Student: What surface does this nanobody cover on its target, fluorescence recovery protein?

Tutor: A mostly helical patch, where aromatic and aliphatic side chains lie among charged ones. Every structure and outcome here is computed, and none is measured.

Student: The target sequence is: MDVQQVETGNEGIENGWSLEEQAIARKVFDLAYEREIAGLMRWVNEQAGSITQVDDMWRLHDFLSAKRHDLDGKYDFRYPFLVMVFAQLVKEDWLKIPELEGLDPSKRAKISALSKM

The starting binder is: EVQLVESGGGLVQPGGSLTLSCAASGSIIYVNGDAWYRQAPGKKRELVAGIDFFGNTNYMDSVKGRFTISRDNAKNSVYLQMNSLRAEDTAVYYCAAKYFTVSEGAKDYWGQGTLVTVSS

Here is the predicted structure of the unmutated complex.
């Protein structure tokens, strides 16, 4: 058997994500993350102005600890999970469906449908 | 889009109790604070009770000790427990919240209002 006989059009493909789709996925994934972190930082700065007691500080700490855990779990760049990740990000308004242009139409339709569940 | 929906209003006798509820519909949001306002016919809308992100509450003087605001973060719901109701509490009660969005920062949202009538 020729070691190179099965060079398919699947070179670099991960679970049905073409190389072009992989680049778009990375770009919009990072864009959503940057948006969410920027929003979180702005929101934290606004709450900090309302601190009047030490317990307010502990409440903010607890919130940020839980938020960090949630963000670490939500932003999961593994191809089998990306449709669900993007659906969640669209549901939360960190991404818009038009920003997914370039992904296969069936993926965009699935992301849109799942974002409404 | 985020919408606030109040419930729990109605007719009640003086000395009675009601619980108002306000549920936020929509996706996950950051919350700066929540409040209940009321407006009686011919009067200005007035702040009744507020609760901030930290859970600190404030109340107008005439309702202190009778009304309690609380928030259930898991349900994205705000409540106003109203006890020892008086005729002067008759008003349309509005839920208000300040939510944080990516494009606009903090933004105010208002419910449609729920009527509370205290009458014998």
């Amino acid at each position: 058997m020729d070691v190179q006989q099965v060079e398919t059009g699947n070179e670099g493909i991960e679970n049905g994500w073409s190389l072009e789709e992989q680049a778009i996925a990375r770009k919009v994934f990072d864009l959503a993350y940057e948006r969410e972190i920027a929003g979180l930082m702005r929101w934290v700065n606004e709450q900090a102005g309302s601190i009047t007691q030490v317990d307010d500080m502990w409440r903010l700490h607890d919130f940020l600890s839980a938020k960090r855990h949630d963000l670490d779990g939500k932003y999961d760049f593994r191809y089998p999970f990306l449709v669900m990740v993007f659906a969640q990000l669209v549901k939360e308004d960190w991404l818009k469906i038009p920003e997914l242009e370039g992904l296969d139409p069936s993926k965009r339709a699935k992301i849109s449908a799942l974002s409404k569940m | 889009e985020v919408q606030l929906v109040e419930s729990g209003g109605g007719l009640v006798q003086p000395g009675g109790s009601l619980t108002l509820s306000c549920a936020a519909s929509g996706s996950i949001i950051y919350v700066n604070g929540d409040a209940w306002y009321r407006q009686a016919p011919g009067k200005k809308r007035e702040l009744v009770a507020g609760i901030d992100f930290f859970g600190n509450t404030n109340y107008m003087d005439s309702v202190k000790g009778r009304f309690t605001i609380s928030r259930d973060n898991a349900k994205n719901s705000v409540y106003l427990q109203m006890n020892s109701l008086r005729a002067e509490d008759t008003a349309v009660y509005y839920c208000a919240a300040k939510y944080f969005t990516v494009s606009e920062g903090a933004k105010d949202y208002w419910g449609q209002g729920t009527l509370v009538t205290v009458s014998s």

Does asparagine in place of binder Asp52, with tryptophan in place of Phe53, bring stronger binding?

Tutor: Yes, much stronger in the prediction, so this becomes the working design. In CDR2, Trp53 keeps the old contacts with target Trp43, Leu60 and Phe63 and adds Arg59, while Asn52 just brushes target Ser50. Binder Asn56 gains a hydrogen bond to target Gln53, and binder Lys98 a salt bridge to target Glu46. Either replacement could be responsible.

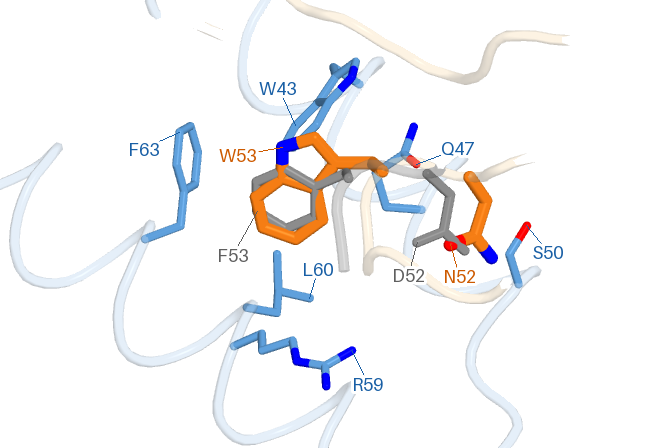
Binder Asn52 and Trp53 near target Trp43, Ser50 and Phe63, with old side chains gray, new ones orange and target residues blue. Dashes in these pictures mark polar contacts in a single prediction; the text goes by what most predictions agree on, which may be fewer bonds.

Student: Would I regret ordering isoleucine in place of Trp53 and tyrosine in place of Phe54?

Tutor: Probably; predicted binding gets far worse. No reliable complex emerges. Isoleucine removes a broad ring, and tyrosine adds a hydroxyl where Phe54 lies against target Gln47, Ser50, Ile51, Asp56 and Arg59. Either might spoil the fit.

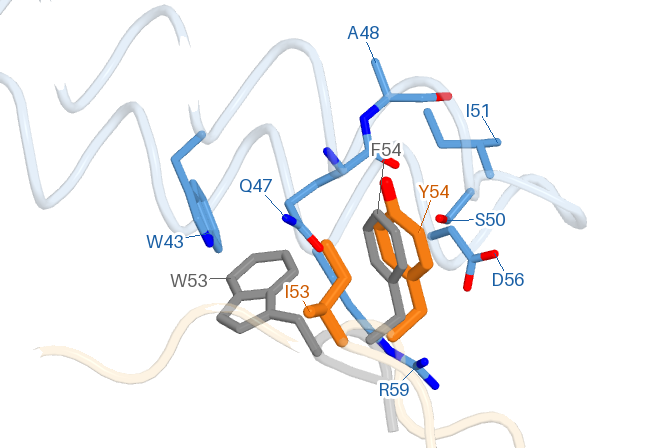
Binder Ile53 and Tyr54, overlaid on the earlier pose, near target Trp43, Ile51 and Arg59.

Student: Would isoleucine in place of Gly55 and phenylalanine in place of Asn56 improve our hit?

Tutor: No, a large predicted setback, with the binder's placement uncertain. Phenylalanine cannot make Asn56's hydrogen bonds to target Gln53 and Asp56. Gly55 only grazes target Arg59, but CDR2 may need its flexibility.

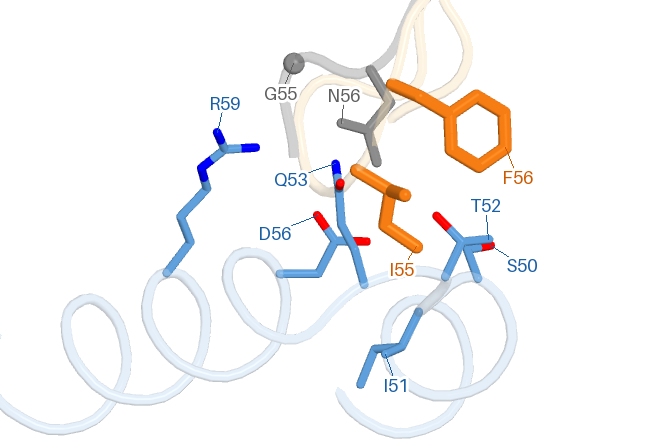
Binder Ile55 and Phe56, overlaid on the earlier pose, near target Gln53, Asp56 and Arg59.

Student: With histidine in place of Lys98 and methionine in place of Val102, would binding suffer?

Tutor: Yes, it is expected to. In CDR3, His98 trades the salt bridge to target Glu46 for a hydrogen bond. Met102 keeps target Asp93 and Trp94 and reaches Arg35, but binder Tyr30 loses target Lys67, and binder Phe100 loses target Trp43. The extra reach apparently fails to compensate.

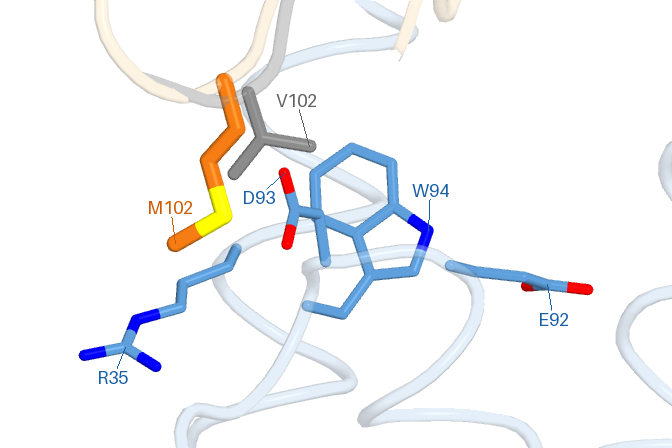
Methionine in place of binder Val102, near target Arg35, Asp93 and Trp94.

Student: Is glutamate in place of Tyr30, with threonine in place of Asn52, likely to strengthen binding?

Tutor: No, predicted binding weakens greatly, and no dependable arrangement appears. Tyr30, in CDR1, rests against target Leu40, Trp43, Phe63 and Lys67, a largely nonpolar patch that probably suits a ring better than a carboxylate. Thr52 may also contribute.

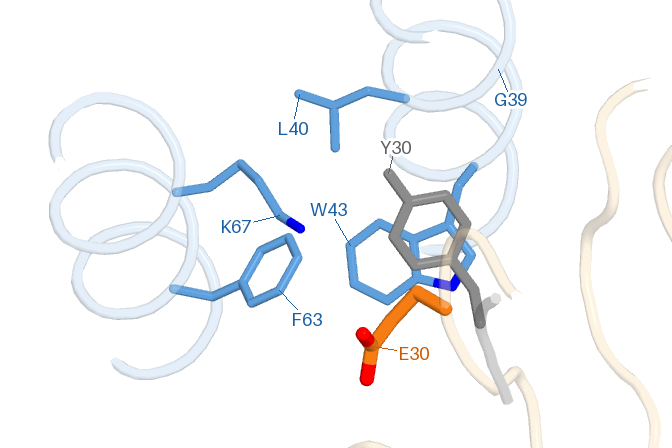
Glutamate in place of binder Tyr30, near target Leu40, Trp43, Phe63 and Lys67.

Student: Rate serine in place of Asn52 with aspartate in place of Trp53.

Tutor: Most likely very harmful to modelled binding. The docking is unresolved, but a small charged group seems a poor substitute for the ring covering target Trp43, Leu60 and Phe63. Serine's share is unknown.

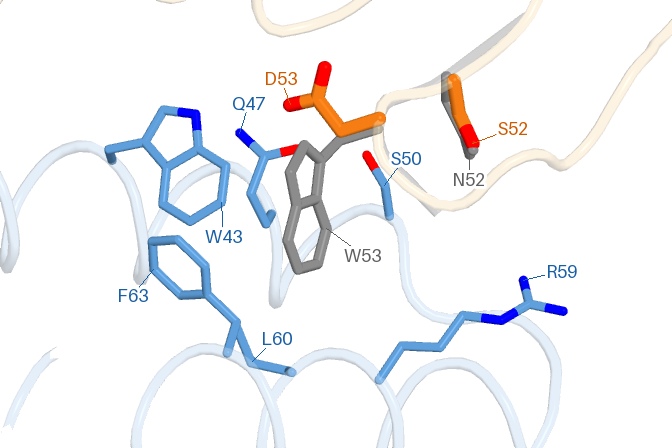
Binder Ser52 and Asp53, overlaid on the earlier pose, near target Trp43, Ser50 and Phe63.

Student: Does tryptophan in place of Tyr30, with glutamate in place of Val102, bind more strongly than the working design?

Tutor: No, computed binding weakens. Trp30 keeps target Leu40 and Trp43 but exchanges Phe63 and Lys67 for Gly39 and Trp94. Glu102 retains valine's contacts and adds a salt bridge to target Lys96, so a new charge pair does not guarantee a gain.

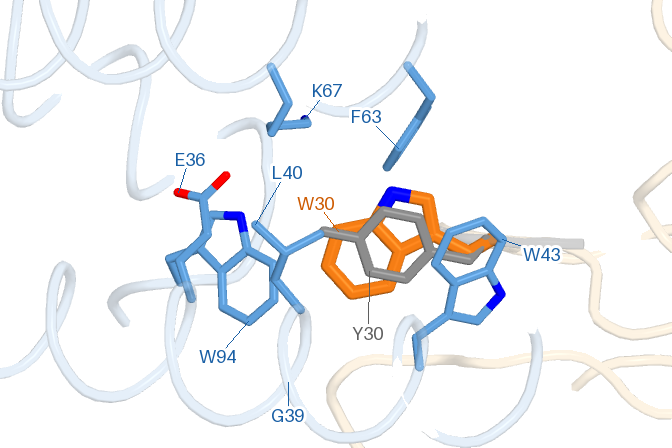
Tryptophan in place of binder Tyr30, near target Leu40, Trp43 and Trp94.

Student: Would I regret leucine in place of Tyr30 and glutamine in place of Phe54?

Tutor: Probably; expected binding is far worse. The binder finds no convincing position. CDR1 and CDR2 each lose a ring, and these substitutes may be unable to reproduce that broad, flat packing.

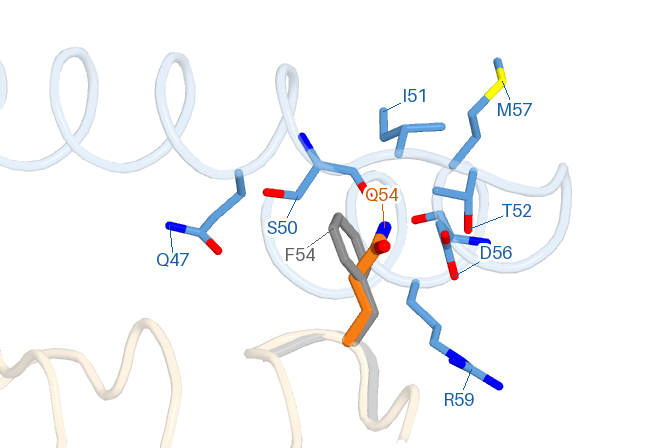
Glutamine in place of binder Phe54, overlaid on the earlier pose, near target Gln47, Ile51 and Arg59.

Student: Would switching to phenylalanine in place of Trp53 and alanine in place of Val102 improve our hit?

Tutor: Yes, a predicted improvement, and both enter the working design. Phe53 keeps target Trp43 and Phe63, gives up Arg59 and Leu60, and adds Gln47. Ala102 still meets target Asp93 and Trp94, while binder Lys98 loses its salt bridge. These contacts don't explain the gain, but tryptophan is evidently dispensable at 53.

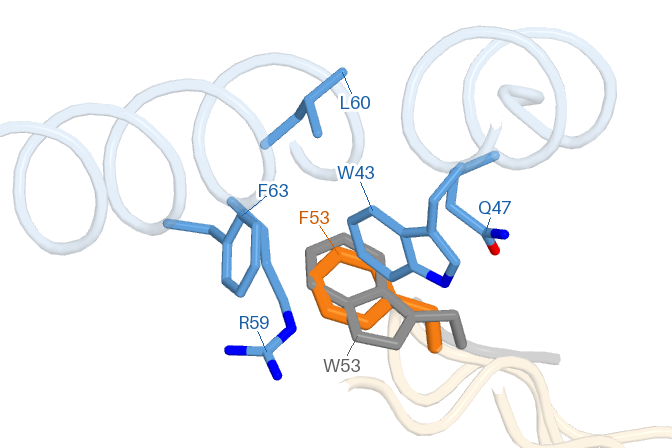
Phenylalanine in place of binder Trp53, near target Trp43, Gln47 and Phe63.

Student: Would binding suffer with lysine in place of Tyr30 and asparagine in place of Phe54?

Tutor: Yes, severely, according to the prediction, which settles on no trustworthy complex. The same two rings disappear, and lysine could also be repelled by target Lys67.

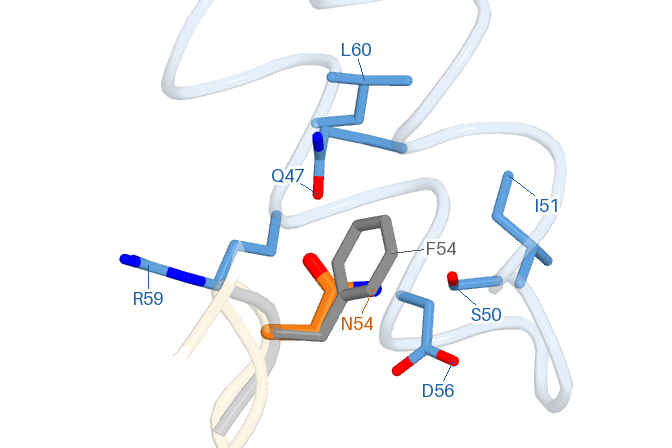
Asparagine in place of binder Phe54, overlaid on the earlier pose, near target Ser50, Ile51 and Arg59.

Student: Is phenylalanine in place of Tyr30, with glutamate in place of Ala106, likely to strengthen binding?

Tutor: No, it is predicted to be about neutral, so the working design stays. Phe30 keeps target Leu40, Trp43 and Phe63, trading Lys67 for Gly39, which suggests the hydroxyl is not essential. In CDR3, Ala106 only skims target Glu46; Glu106 puts a like charge beside it. Opposing effects could be cancelling.

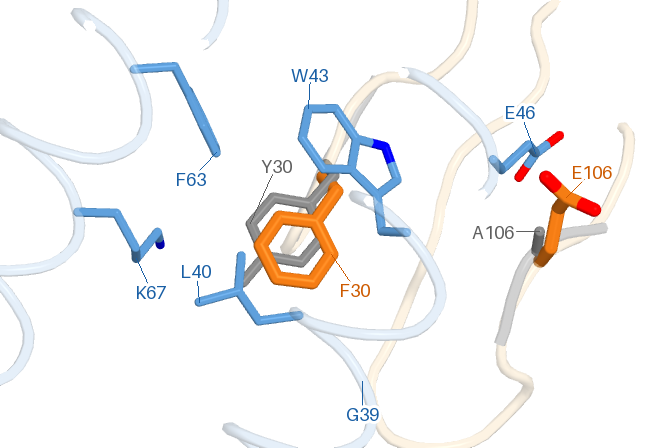
Binder Phe30 and Glu106 near target Trp43, Glu46 and Phe63.

Student: How would you rate methionine in place of Asn32 with asparagine in place of Phe54?

Tutor: Very harmful to predicted binding, with no clear bound arrangement. Methionine cannot reproduce Asn32's hydrogen bonds from CDR1 to target Trp43 and Glu46, and the ring at 54 goes too. This trial cannot separate those losses.

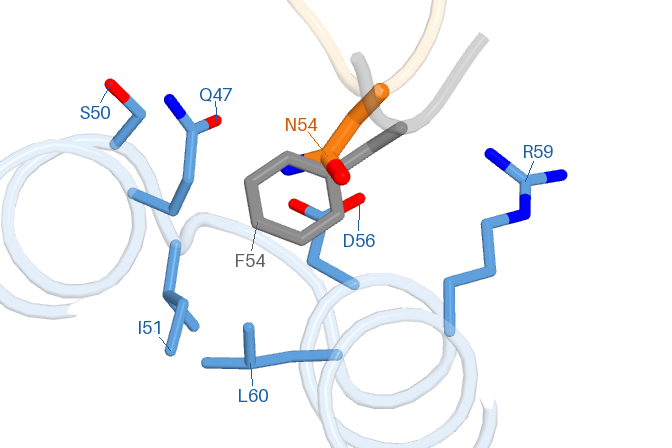
Asparagine in place of binder Phe54, near target Gln47, Ile51 and Asp56.

Student: Does valine in place of Ile29, with glutamate in place of Tyr30, give stronger binding?

Tutor: No, modelled binding weakens. In CDR1, the shorter Val29 keeps target Trp94 but loses Glu92. Glu30 still touches target Trp43 and Phe63 and forms a salt bridge with Lys67, yet loses Leu40. Lost packing plausibly outweighs the charge pair.

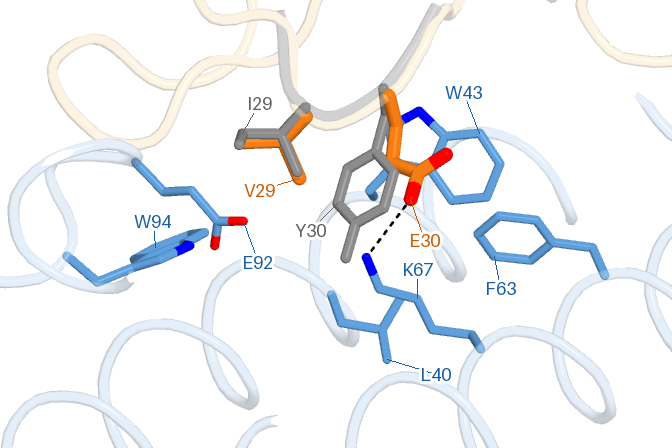
Binder Val29 and Glu30 near target Trp43, Lys67 and Trp94.

Student: Is proline in place of Val31, with valine in place of Phe100, an order I'd regret?

Tutor: Probably; computed binding gets far worse. Pro31 goes beyond valine's light touch, with a backbone hydrogen bond to target Trp43 and contact with Phe63. Val100, in CDR3, keeps target Gly39 and Trp43. However, binder Ile29 loses target Trp94, binder Ala102 loses target Asp93, and binder Asn32 loses its bond to target Trp43. Despite new hydrogen bonds elsewhere, the loops may sit less well.

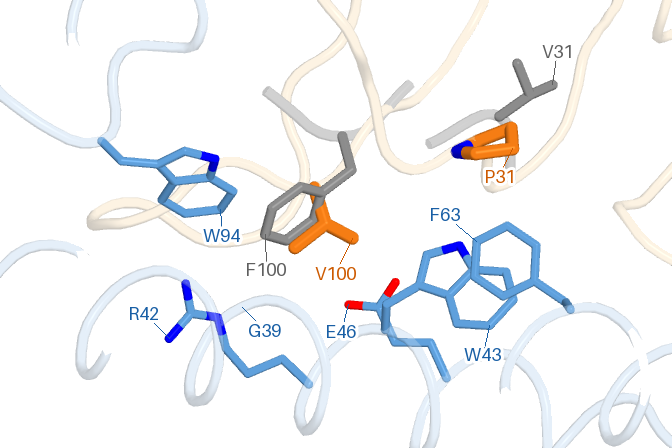
Binder Pro31 and Val100 near target Gly39, Trp43 and Phe63.

Student: Would phenylalanine in place of Ile29, again with valine in place of Phe100, improve our hit?

Tutor: No, a large setback is predicted. Phe29 keeps target Trp94 but exchanges Glu92 for Glu36, and Val100 holds target Trp43 while losing Gly39. Both trials with Val100 fare badly, suggesting the ring matters, although neither isolates it.

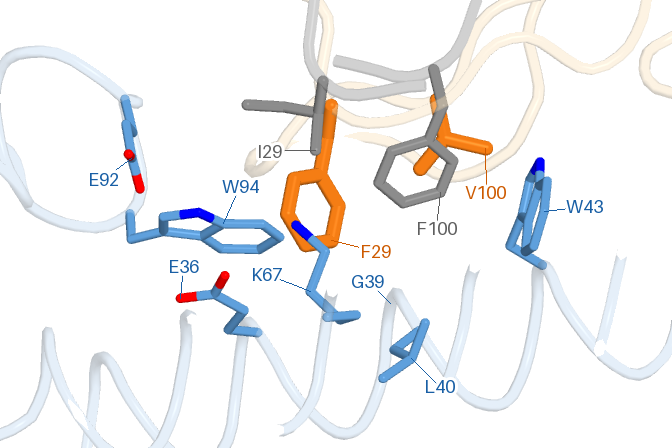
Binder Phe29 and Val100 near target Glu36, Trp43 and Trp94.

Student: With tyrosine in place of Gly33 and serine in place of Ala106, would binding suffer?

Tutor: No, predicted binding actually improves, and both are kept. Ser106 turns a glancing contact with target Glu46 into a hydrogen bond, a natural pairing of hydroxyl and carboxylate. Tyr33, in CDR1, has no lasting target contact, just like the glycine, though it could help indirectly.

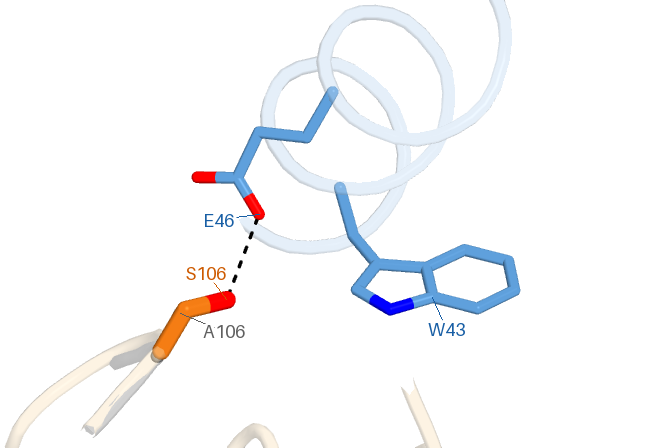
Serine in place of binder Ala106, near target Trp43 and Glu46.

Student: Which design is best overall?

Tutor: That one, predicted to be far better than the start, from which it differs by Tyr33, Asn52, Ala102 and Ser106.

Its sequence is: EVQLVESGGGLVQPGGSLTLSCAASGSIIYVNYDAWYRQAPGKKRELVAGINFFGNTNYMDSVKGRFTISRDNAKNSVYLQMNSLRAEDTAVYYCAAKYFTASEGSKDYWGQGTLVTVSS

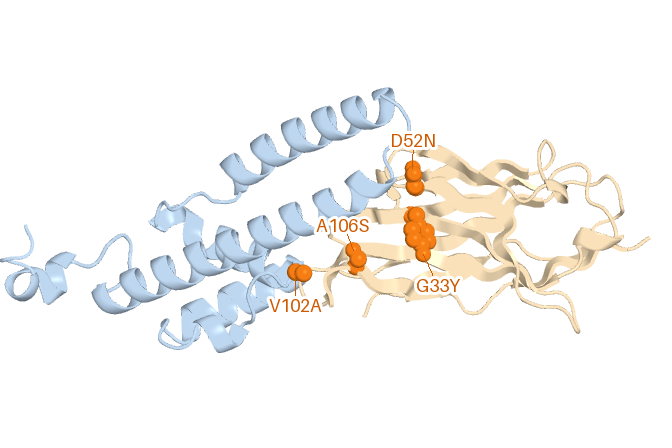
The whole final complex, with the target pale blue, the binder pale orange and side chains differing from the start as orange spheres.

Student: So what does this target want from a binder?

Tutor: The predictions favor aromatic rings at binder positions 30, 53 and 100 around target Trp43, and phenylalanine at 54 against target Ile51 and its neighbors. Binder Ile29 and a small residue at 102 cover target Trp94. They also favor neutral polar groups: asparagine at 52, Asn32 and Ser106 bonding to target Glu46, and binder Asn56 bonding to target Gln53 and Asp56. Since replacements come in pairs, each preference is an inference. The predictions argue against exchanging those rings for aliphatic or polar side chains, removing the hydrogen-bonding asparagines, or giving up packing for a salt bridge.